# Mutation trials on a nanobody against a heparinase II/III-like domain

The most distinctive residue at this site is a tryptophan on the target, standing in a strand where several binder loops converge. The target is a heparinase II/III-like C-terminal domain-containing protein from Caulobacteraceae, and the sequence below may be one domain of it. The binder is a nanobody. Structures and binding outcomes alike are computed predictions; nothing here has been measured.

Target sequence: MAIRFHLAPNVRATIARDQRSVLIQGPTTPAWWLRNDAAEVAIEHSVHYEDGLPRQTSQVVLRARAPAGAGARIRWKLAQVPPQA

Starting nanobody sequence: QVQLVESGGGLVQAGGSLRLSCAASGRTSSIYAMGWFRQAPGKEREFVAAIEWSDGSTYYADSVKGRFTISRDNAKNTVYLQMNSLKPEDTAVYYCAALVLSRRGLEFHISYYWGQGTQVTVSS

Backbone model:
């Protein structure tokens, strides 16, 4: 099971040193943490359509350890990074 | 997909108050958070305040804590910035912003939207 977060072209993602938390940054501050309990976190290619035109971008992919079966779950939350902290 | 319209700016004397409004329209069910930023002439746009749509958690820049209050009206898809004890240093164009998180199955899209800005001028 995978959950995919496709980013608009003006949004960037960076995987933190813990290989789990993902920093999501818009064009200006503040940033957001994508907190999660996924087994694997990756940044992959994506395409965003704007006015019918494709633009290259990225997606954050959260993968569960178990490949299939009932009850496989990933929890996540976007939490704002405190400004000026 | 989401349009933001600010209102409530104007000219006010130091120590006065103003209330800014930002009305969201379009696909508003996907709004995750809304907030306010400001930009004074010759300076970079800076964060002022934000509110998370789901639980109402609020965040403030240190320079406005205790003076500004962000709030929302769920029924109107509107966020407010109550600005009290205004100082000349608060003079800026104030922009509304929205973080939008839309869902289709196990695929989400993260986007930011900005309003046009409203001028706040605080005279001494």
């Amino acid at each position: 099971m995978a959950i995919r977060f496709h980013l608009a072209p003006n949004v960037r993602a960076t995987i933190a040193r813990d290989q789990r938390s993902v920093l999501i940054q818009g064009p200006t501050t503040p940033a957001w943490w994508l907190r999660n309990d996924a087994a694997e976190v990756a940044i992959e290619h994506s395409v965003h359509y704007e006015d019918g035109l494709p633009r290259q971008t990225s997606q954050v992919v959260l993968r569960a350890r178990a490949p299939a079966g009932a009850g496989a779950r990933i929890r996540w939350k976007l939490a704002q990074v405190p400004p000026q902290a | 997909q989401v349009q933001l319209v600010e209102s409530g700016g104007g000219l006010v004397q130091a120590g006065g108050s103003l209330r800014l409004s930002c009305a969201a329209s379009g696909r508003t069910s996907s709004i995750y958070a809304m907030g306010w930023f400001r930009q004074a002439p010759g300076k970079e746009r800076e964060f002022v305040a934000a509110i998370e749509w789901s639980d109402g958690s609020t965040y403030y820049a240190d320079s406005v804590k205790g003076r500004f209050t962000i709030s929302r009206d769920n029924a109107k898809n509107t966020v407010y910035l109550q600005m009290n004890s205004l100082k000349p240093e608060d003079t800026a164009v104030y922009y509304c912003a929205a973080l939008v998180l839309s869902r289709r199955g196990l695929e989400f899209h993260i986007s930011y939207y900005w309003g046009q800005g409203t001028q706040v001028t605080v005279s001494s």

Numbering is sequential along each chain as shown, not an antibody numbering scheme.

The tryptophan is target Trp32. In the starting design, binder Tyr32, Ala33, Glu52 and Leu99 all lie against it, and binder Tyr112 hydrogen-bonds to it. The long CDR3 also runs beside a target strand: the backbones of binder Leu106, Phe108 and Ile110 hydrogen-bond with the backbones of target Arg4, His6 and Ala8. Framework residues Phe37, Phe47 and Trp114 cover a target loop around Thr28 to Pro30. Each trial below is compared with the baseline, meaning the best design so far.

## Trial 1: glutamate 107 to aspartate

What the glutamate 107 to aspartate variant does to binding, relative to the baseline, is predicted to be essentially nothing. Residue 107 sits in CDR3, where Glu107 lies against target Arg4 and His6 and hydrogen-bonds to His6. Asp107 keeps the hydrogen bond and the contact with His6 but gives up Arg4. Probably the retained negative charge matters more here than the shorter side chain. The baseline stays as it is.

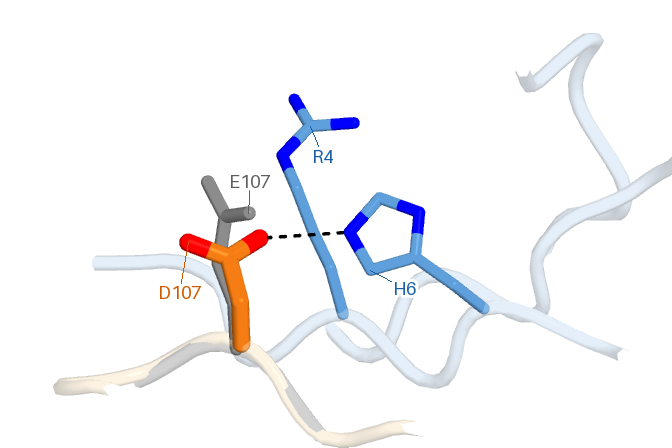
Glutamate 107 to aspartate, with target Arg4 and His6; the old side chain is gray, the new one orange and the target's residues blue. The close-ups each come from a single predicted structure, whose polar contacts are dashed; the description keeps to bonds found in a majority of the models.

## Trial 2: aspartate 55 to asparagine, leucine 99 to glycine

After aspartate 55 to asparagine and leucine 99 to glycine, the binder is predicted to show a loss in affinity relative to the baseline. In CDR2, Asp55 only grazes target Lys77, and Asn55 does not hold even that. In CDR3, Leu99 rests on target Trp32, while Gly99 has no lasting contact. Binder Tyr32 also loses its hydrogen bond to the backbone of target Leu78. With two mutations made together, the loss cannot be assigned to either, and neither is kept.

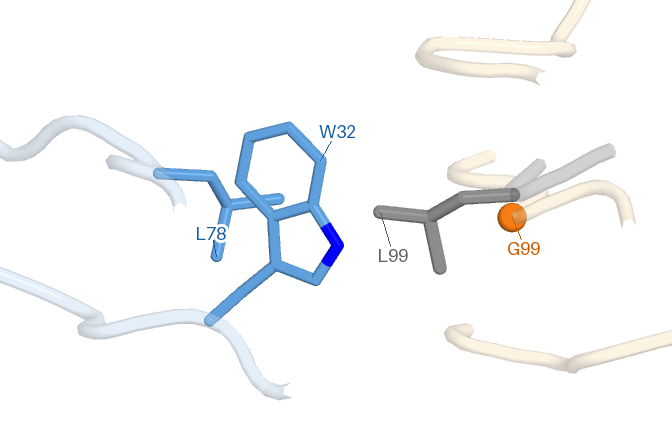
Leucine 99 to glycine, with target Trp32 and Leu78.

## Trial 3: histidine 109 to valine

If histidine 109 to valine is engineered into this binder, the target is expected to find it an unchanged partner. His109, in CDR3, lies against target His6. Val109 makes only light contact with His6 and His48. A small nonpolar side chain probably makes up in character for some of what it loses in size. The mutation is not carried forward.

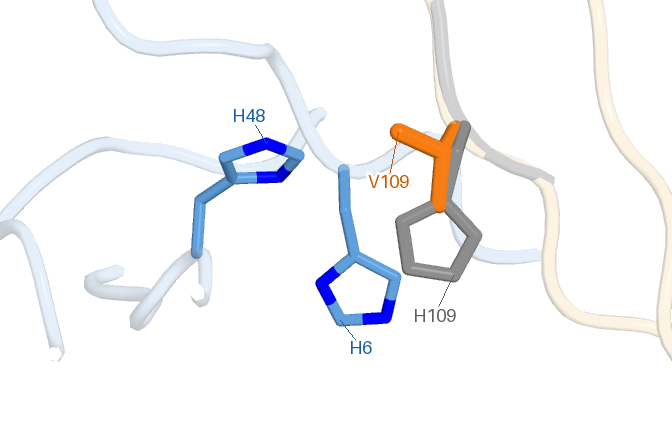
Histidine 109 to valine, with target His6 and His48.

## Trial 4: tyrosine 32 to lysine

What is modeled in this case is tyrosine 32 to lysine, and it appears to impair binding to the target. Tyr32, in CDR1, covers target Trp32 and Leu78 and hydrogen-bonds to the backbone of Leu78. Lys32 keeps none of this. New framework contacts, Phe37 with target Thr28 and Trp114 with target Pro27, do not make up the difference in the prediction. A likely reason is that a charged, non-aromatic chain is a poor substitute beside two hydrophobic residues. Tyr32 stays.

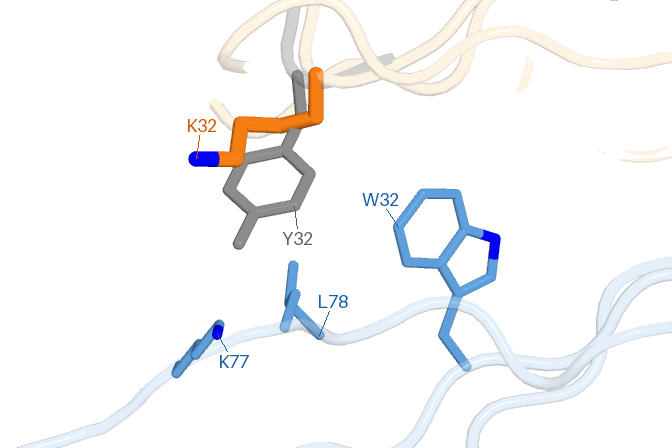
Tyrosine 32 to lysine, with target Trp32, Lys77 and Leu78.

## Trial 5: tyrosine 32 to leucine, leucine 99 to valine, leucine 106 to aspartate

Let's talk about tyrosine 32 to leucine, leucine 99 to valine and leucine 106 to aspartate. Together they are predicted to hurt binding to the target badly. In the baseline, Tyr32 and Leu99 both meet target Trp32, while Leu106 covers target Ile3 and pairs through its backbone with Arg4. The model does not place the mutated binder reliably, so there are no new contacts to interpret. The charge placed beside Ile3 is a plausible contributor, but the trial does not separate the three mutations. The baseline is unchanged.

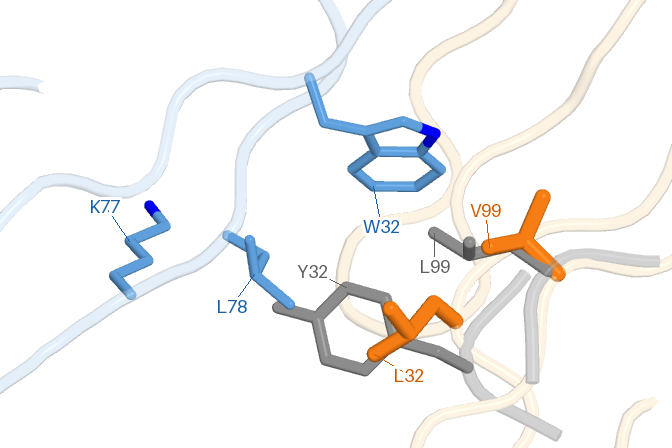
Tyrosine 32 to leucine and leucine 99 to valine, with target Trp32, Lys77 and Leu78.

## Trial 6: leucine 99 to glycine

What the leucine 99 to glycine variant does to binding, relative to the baseline, is reduce it by a wide margin, according to the prediction. This is one of the two mutations of trial 2, now on its own. Again Gly99 leaves target Trp32 uncovered, and again binder Tyr32 loses its hydrogen bond to the backbone of Leu78. Glycine has no side chain to offer the tryptophan, which probably accounts for much of the loss. The drop is, if anything, larger than for the pair, so trial 2 gives no sign that changing Asp55 adds harm. Leu99 stays.

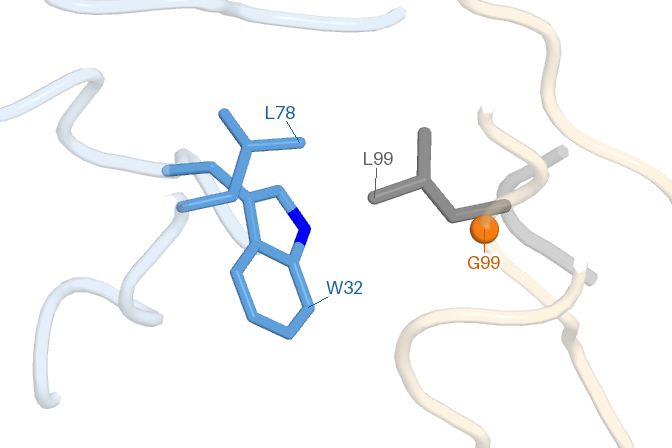
Leucine 99 to glycine, with target Trp32 and Leu78.

## Trial 7: leucine 99 to isoleucine, leucine 106 to isoleucine, phenylalanine 108 to leucine

After leucine 99 to isoleucine, leucine 106 to isoleucine and phenylalanine 108 to leucine, the binder is predicted to show a large loss in affinity relative to the baseline. All three positions are in CDR3. Leu99 meets target Trp32, Leu106 meets Ile3, and Phe108 fits among Ile3, Phe5 and Trp76. The replacements are all hydrophobic, yet the model finds no dependable placement for the new binder. The contacts therefore cannot say which change matters most. None is kept.

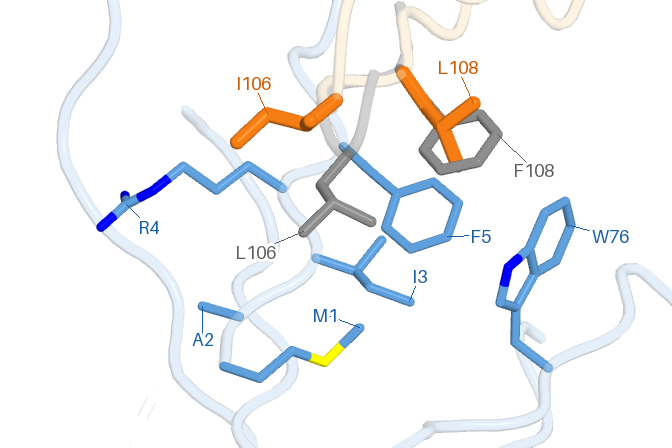
Phenylalanine 108 to leucine and leucine 106 to isoleucine, with target Met1, Ala2, Ile3, Arg4, Phe5 and Trp76.

## Trial 8: alanine 97 to phenylalanine

If alanine 97 to phenylalanine is engineered into this binder, the target is expected to find it a tighter partner. Ala97, at the start of CDR3, has no lasting contact with the target. Phe97 reaches target Pro30. Around it the framework resettles: Phe37 trades Thr29 and Pro30 for Thr28, Phe47 adds Thr29, and Trp114 adds Pro27. The gain probably comes from the larger hydrophobic surface offered to the proline. Phe97 is carried forward, and this design becomes the baseline.

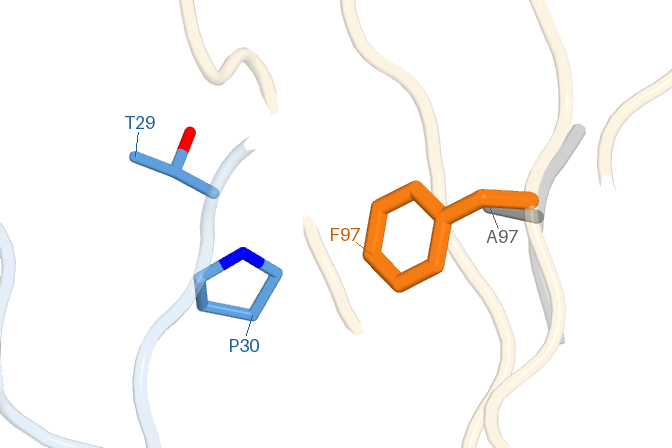
Alanine 97 to phenylalanine, with target Thr29 and Pro30.

## Trial 9: serine 57 to aspartate, histidine 109 to leucine, tyrosine 112 to phenylalanine

What is modeled in this case is serine 57 to aspartate, histidine 109 to leucine and tyrosine 112 to phenylalanine, and the set appears to enhance binding to the target. In CDR2, Ser57 has no steady partner, whereas Asp57 forms a salt bridge with target Lys77. In CDR3, His109 touches only His6, while Leu109 reaches His6, Leu7 and His48. Tyr112 gives up hydrogen bonds to target Trp32 and the backbone of Pro30; Phe112 settles against Val11, Ile24, Gly26 and Trp32. More hydrophobic contact probably helps, but the three contributions are not separated. All three mutations join the baseline.

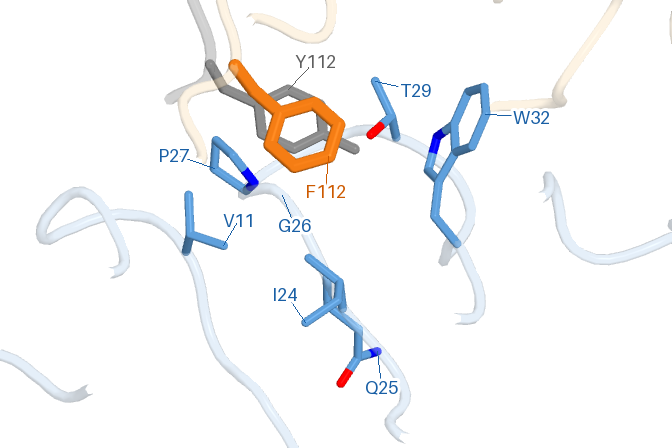
Tyrosine 112 to phenylalanine, with target Val11, Ile24, Gln25, Gly26, Pro27, Thr29 and Trp32.

## Trial 10: tyrosine 32 to arginine, phenylalanine 97 to tyrosine, phenylalanine 112 to tyrosine

Let's talk about tyrosine 32 to arginine, phenylalanine 97 to tyrosine and phenylalanine 112 to tyrosine. As a group they are predicted to hurt binding to the target severely. Arg32 still lies on target Leu78 but loses the hydrogen bond to its backbone. Tyr97 gives up Thr29 and Trp32 for a glancing touch on Pro30. Tyr112 regains a hydrogen bond to the backbone of Pro30 but leaves Val11, Ile24 and Trp32. Binder Glu52 also loses a salt bridge with Lys77. Added polarity at hydrophobic contacts may be part of the cause, though no single mutation can be blamed. The baseline stands.

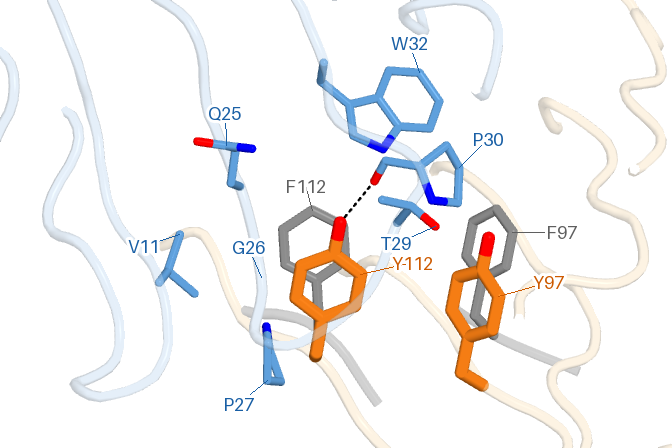
Phenylalanine 112 to tyrosine and phenylalanine 97 to tyrosine, with target Val11, Gln25, Gly26, Pro27, Thr29, Pro30 and Trp32.

## Trial 11: phenylalanine 112 to leucine

What the phenylalanine 112 to leucine variant does to binding, relative to the baseline, is reduce it, by prediction. Phe112 touches target Val11, Ile24, Gly26 and Trp32; Leu112 keeps only Val11. Elsewhere, Ala50 comes away from Trp32 and Asp57 loses its salt bridge with Lys77. Leucine is hydrophobic too, so the smaller, non-aromatic side chain is the likelier problem. Phe112 stays.

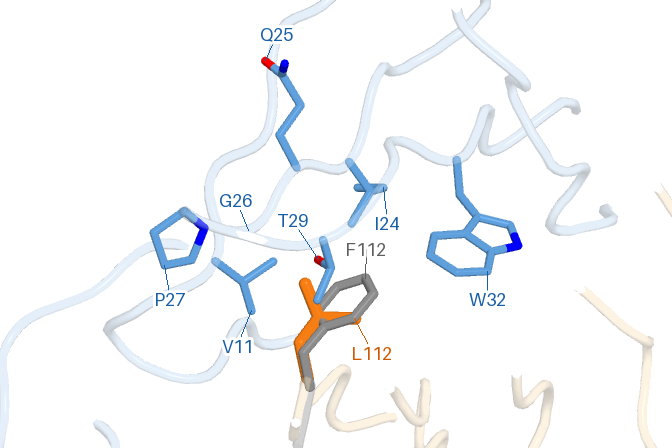
Phenylalanine 112 to leucine, with target Val11, Ile24, Gln25, Gly26, Pro27, Thr29 and Trp32.

## Trial 12: serine 111 to tryptophan

After serine 111 to tryptophan, the binder is predicted to show a loss in affinity relative to the baseline. Ser111, in CDR3, brushes target Ala8 and Val11. Trp111 gains real contact with Ala8, Pro9 and His48, yet its neighbors pay: Leu109 loses Leu7, Ala50 loses Trp32, and Phe37 loses Thr29. The added bulk probably disturbs an arrangement that already works. Ser111 stays.

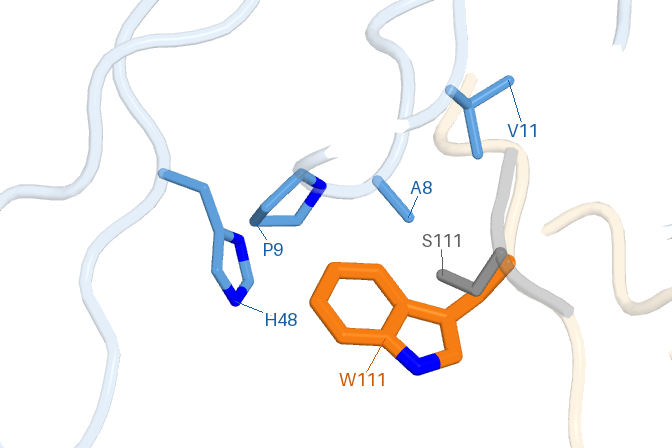
Serine 111 to tryptophan, with target Ala8, Pro9, Val11 and His48.

## Trial 13: aspartate 57 to threonine, phenylalanine 112 to serine

If aspartate 57 to threonine and phenylalanine 112 to serine are engineered into this binder, the target is expected to find it an unchanged partner. Thr57 loses the salt bridge with target Lys77, and Ser112 only skims Asn10, Val11 and Gly26. Binder Tyr59 gains contact with Ala79, a modest return. These contacts do not explain the result, especially as leucine at 112 does worse in trial 11. Neither mutation is kept.

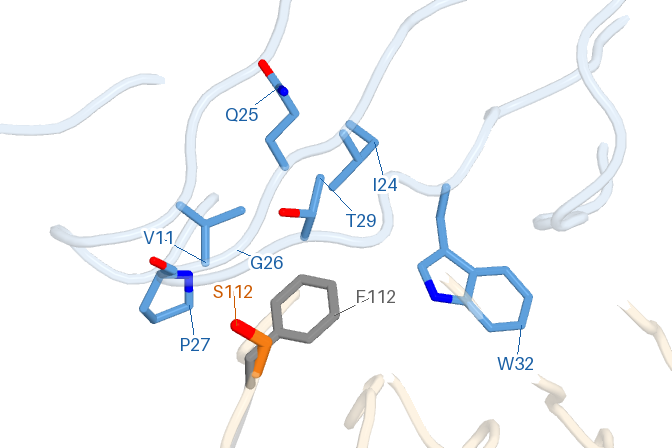
Phenylalanine 112 to serine, with target Val11, Ile24, Gln25, Gly26, Pro27, Thr29 and Trp32.

## Trial 14: alanine 50 to glycine, glutamate 107 to aspartate

What is modeled in this case is alanine 50 to glycine with glutamate 107 to aspartate, and the pair appears to enhance binding to the target. In CDR2, Ala50 rests on target Trp32, while Gly50 has only a faint contact with Gln80. Asp107 keeps the hydrogen bond to His6 and lies against it, giving up Arg4. Binder Arg45 gains a hydrogen bond to the backbone of Pro27, and Phe112 reaches Pro27 as well. Against that, Asp57 loses its salt bridge and Phe97 leaves Trp32. Aspartate at 107 is neutral by itself in trial 1, but on a different baseline, so the credit stays shared. Both mutations are carried forward.

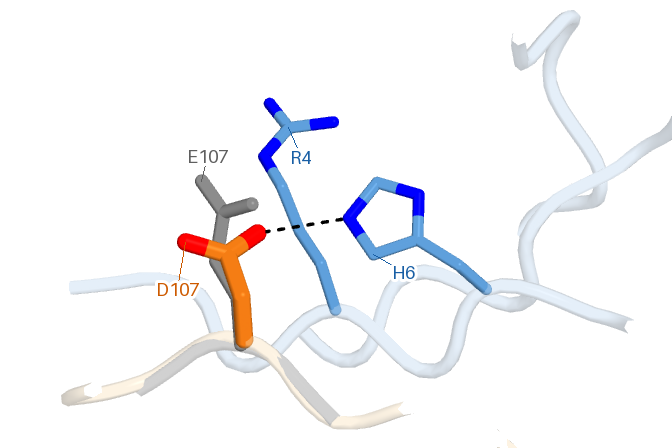
Glutamate 107 to aspartate, with target Arg4 and His6.

## Trial 15: tyrosine 32 to phenylalanine, leucine 106 to glycine, serine 111 to aspartate

Let's talk about tyrosine 32 to phenylalanine, leucine 106 to glycine and serine 111 to aspartate. The combination is predicted to hurt binding to the target greatly. Phe32 still covers target Leu78 but lacks the hydroxyl, and the hydrogen bond to the Leu78 backbone goes. Gly106 loses both Ile3 and the backbone pairing with Arg4. Asp111 lies against Ala8. Losing the leucine side chain probably contributes, but the trial cannot isolate it. The baseline holds.

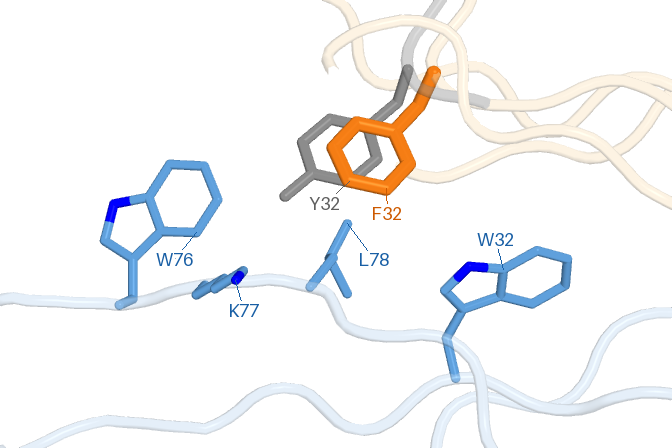
Tyrosine 32 to phenylalanine, with target Trp32, Trp76, Lys77 and Leu78.

## Trial 16: phenylalanine 108 to isoleucine

What the phenylalanine 108 to isoleucine variant does to binding, relative to the baseline, is reduce it sharply, in the prediction. Ile108 keeps its backbone hydrogen bonds with target Arg4 and His6 and still meets Phe5 and Trp76, but it loses Ile3. Binder Leu101 also loses Phe5, and Arg45 loses its hydrogen bond to the backbone of Pro27. Since the backbone pairing survives, the missing aromatic ring is the likely cause. Phe108 stays.

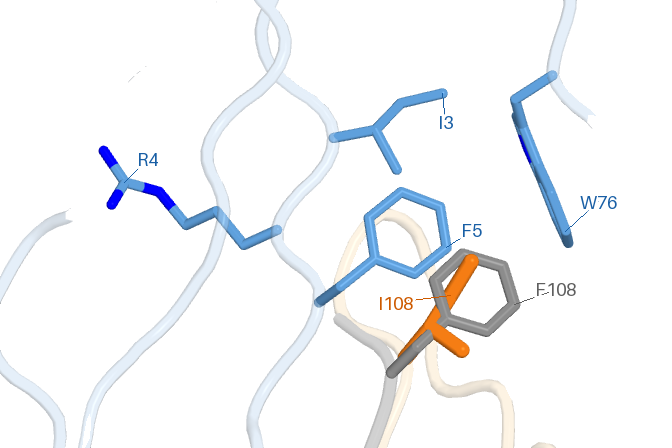
Phenylalanine 108 to isoleucine, with target Ile3, Arg4, Phe5 and Trp76.

## Trial 17: leucine 109 to asparagine

After leucine 109 to asparagine, the binder is predicted to show a loss in affinity relative to the baseline. Leu109 touches target His6, Leu7 and His48; Asn109 retains only a light contact with His6. Phe112 also withdraws from Ile24 and Pro27, and Arg45 loses its hydrogen bond to the backbone of Pro27. A polar side chain is probably a poor match for this contact. Leu109 stays.

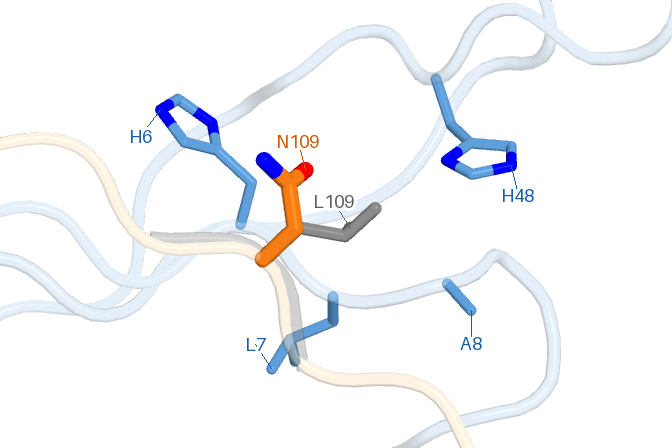
Leucine 109 to asparagine, with target His6, Leu7, Ala8 and His48.

## The final design

The overall best is the design from trial 14, predicted to bind far better than the starting nanobody. It differs at six positions: Gly50, Asp57, Phe97, Asp107, Leu109 and Phe112.

Final nanobody sequence: QVQLVESGGGLVQAGGSLRLSCAASGRTSSIYAMGWFRQAPGKEREFVAGIEWSDGDTYYADSVKGRFTISRDNAKNTVYLQMNSLKPEDTAVYYCFALVLSRRGLDFLISFYWGQGTQVTVSS

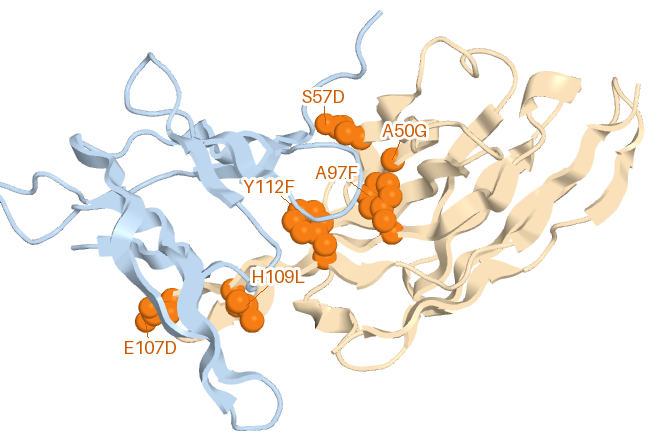
The whole final complex, target pale blue and binder pale orange, with the side chains that differ from the start as orange spheres.

## What this target wants from a binder

The predictions favor a hydrophobic CDR3 lying along the target's strand from Ile3 to Ala8, with further contacts around Trp32. The clearest requirements come from mutations tested alone. Position 99 needs a side chain against Trp32, and leucine serves where glycine fails. Position 108 favors phenylalanine over isoleucine among Ile3, Phe5 and Trp76. Position 97 gains from phenylalanine near Pro30.

Position 109 favors leucine over asparagine, though histidine and valine score alike on the starting design. Position 32 favors tyrosine over lysine; its other replacements are tested only in groups. Position 112 favors phenylalanine over leucine, but the neutral serine and threonine pair keeps that lesson tentative. Leucine at 106 looks worth keeping, since all three groups that change it fare far worse, although it is never tested alone.

Position 107 suits an acid that can hydrogen-bond to His6, and aspartate or glutamate will do. Acids near Lys77, such as Glu52, Asp55 and Asp57, are reasonable, but the Asp57 salt bridge can disappear without a predicted penalty.

What the predictions advise against is removing side chains that cover Trp32, putting lysine at 32 or asparagine at 109, and forcing tryptophan into position 111. That last case carries a general lesson: a new contact helps only if its neighbors can keep theirs.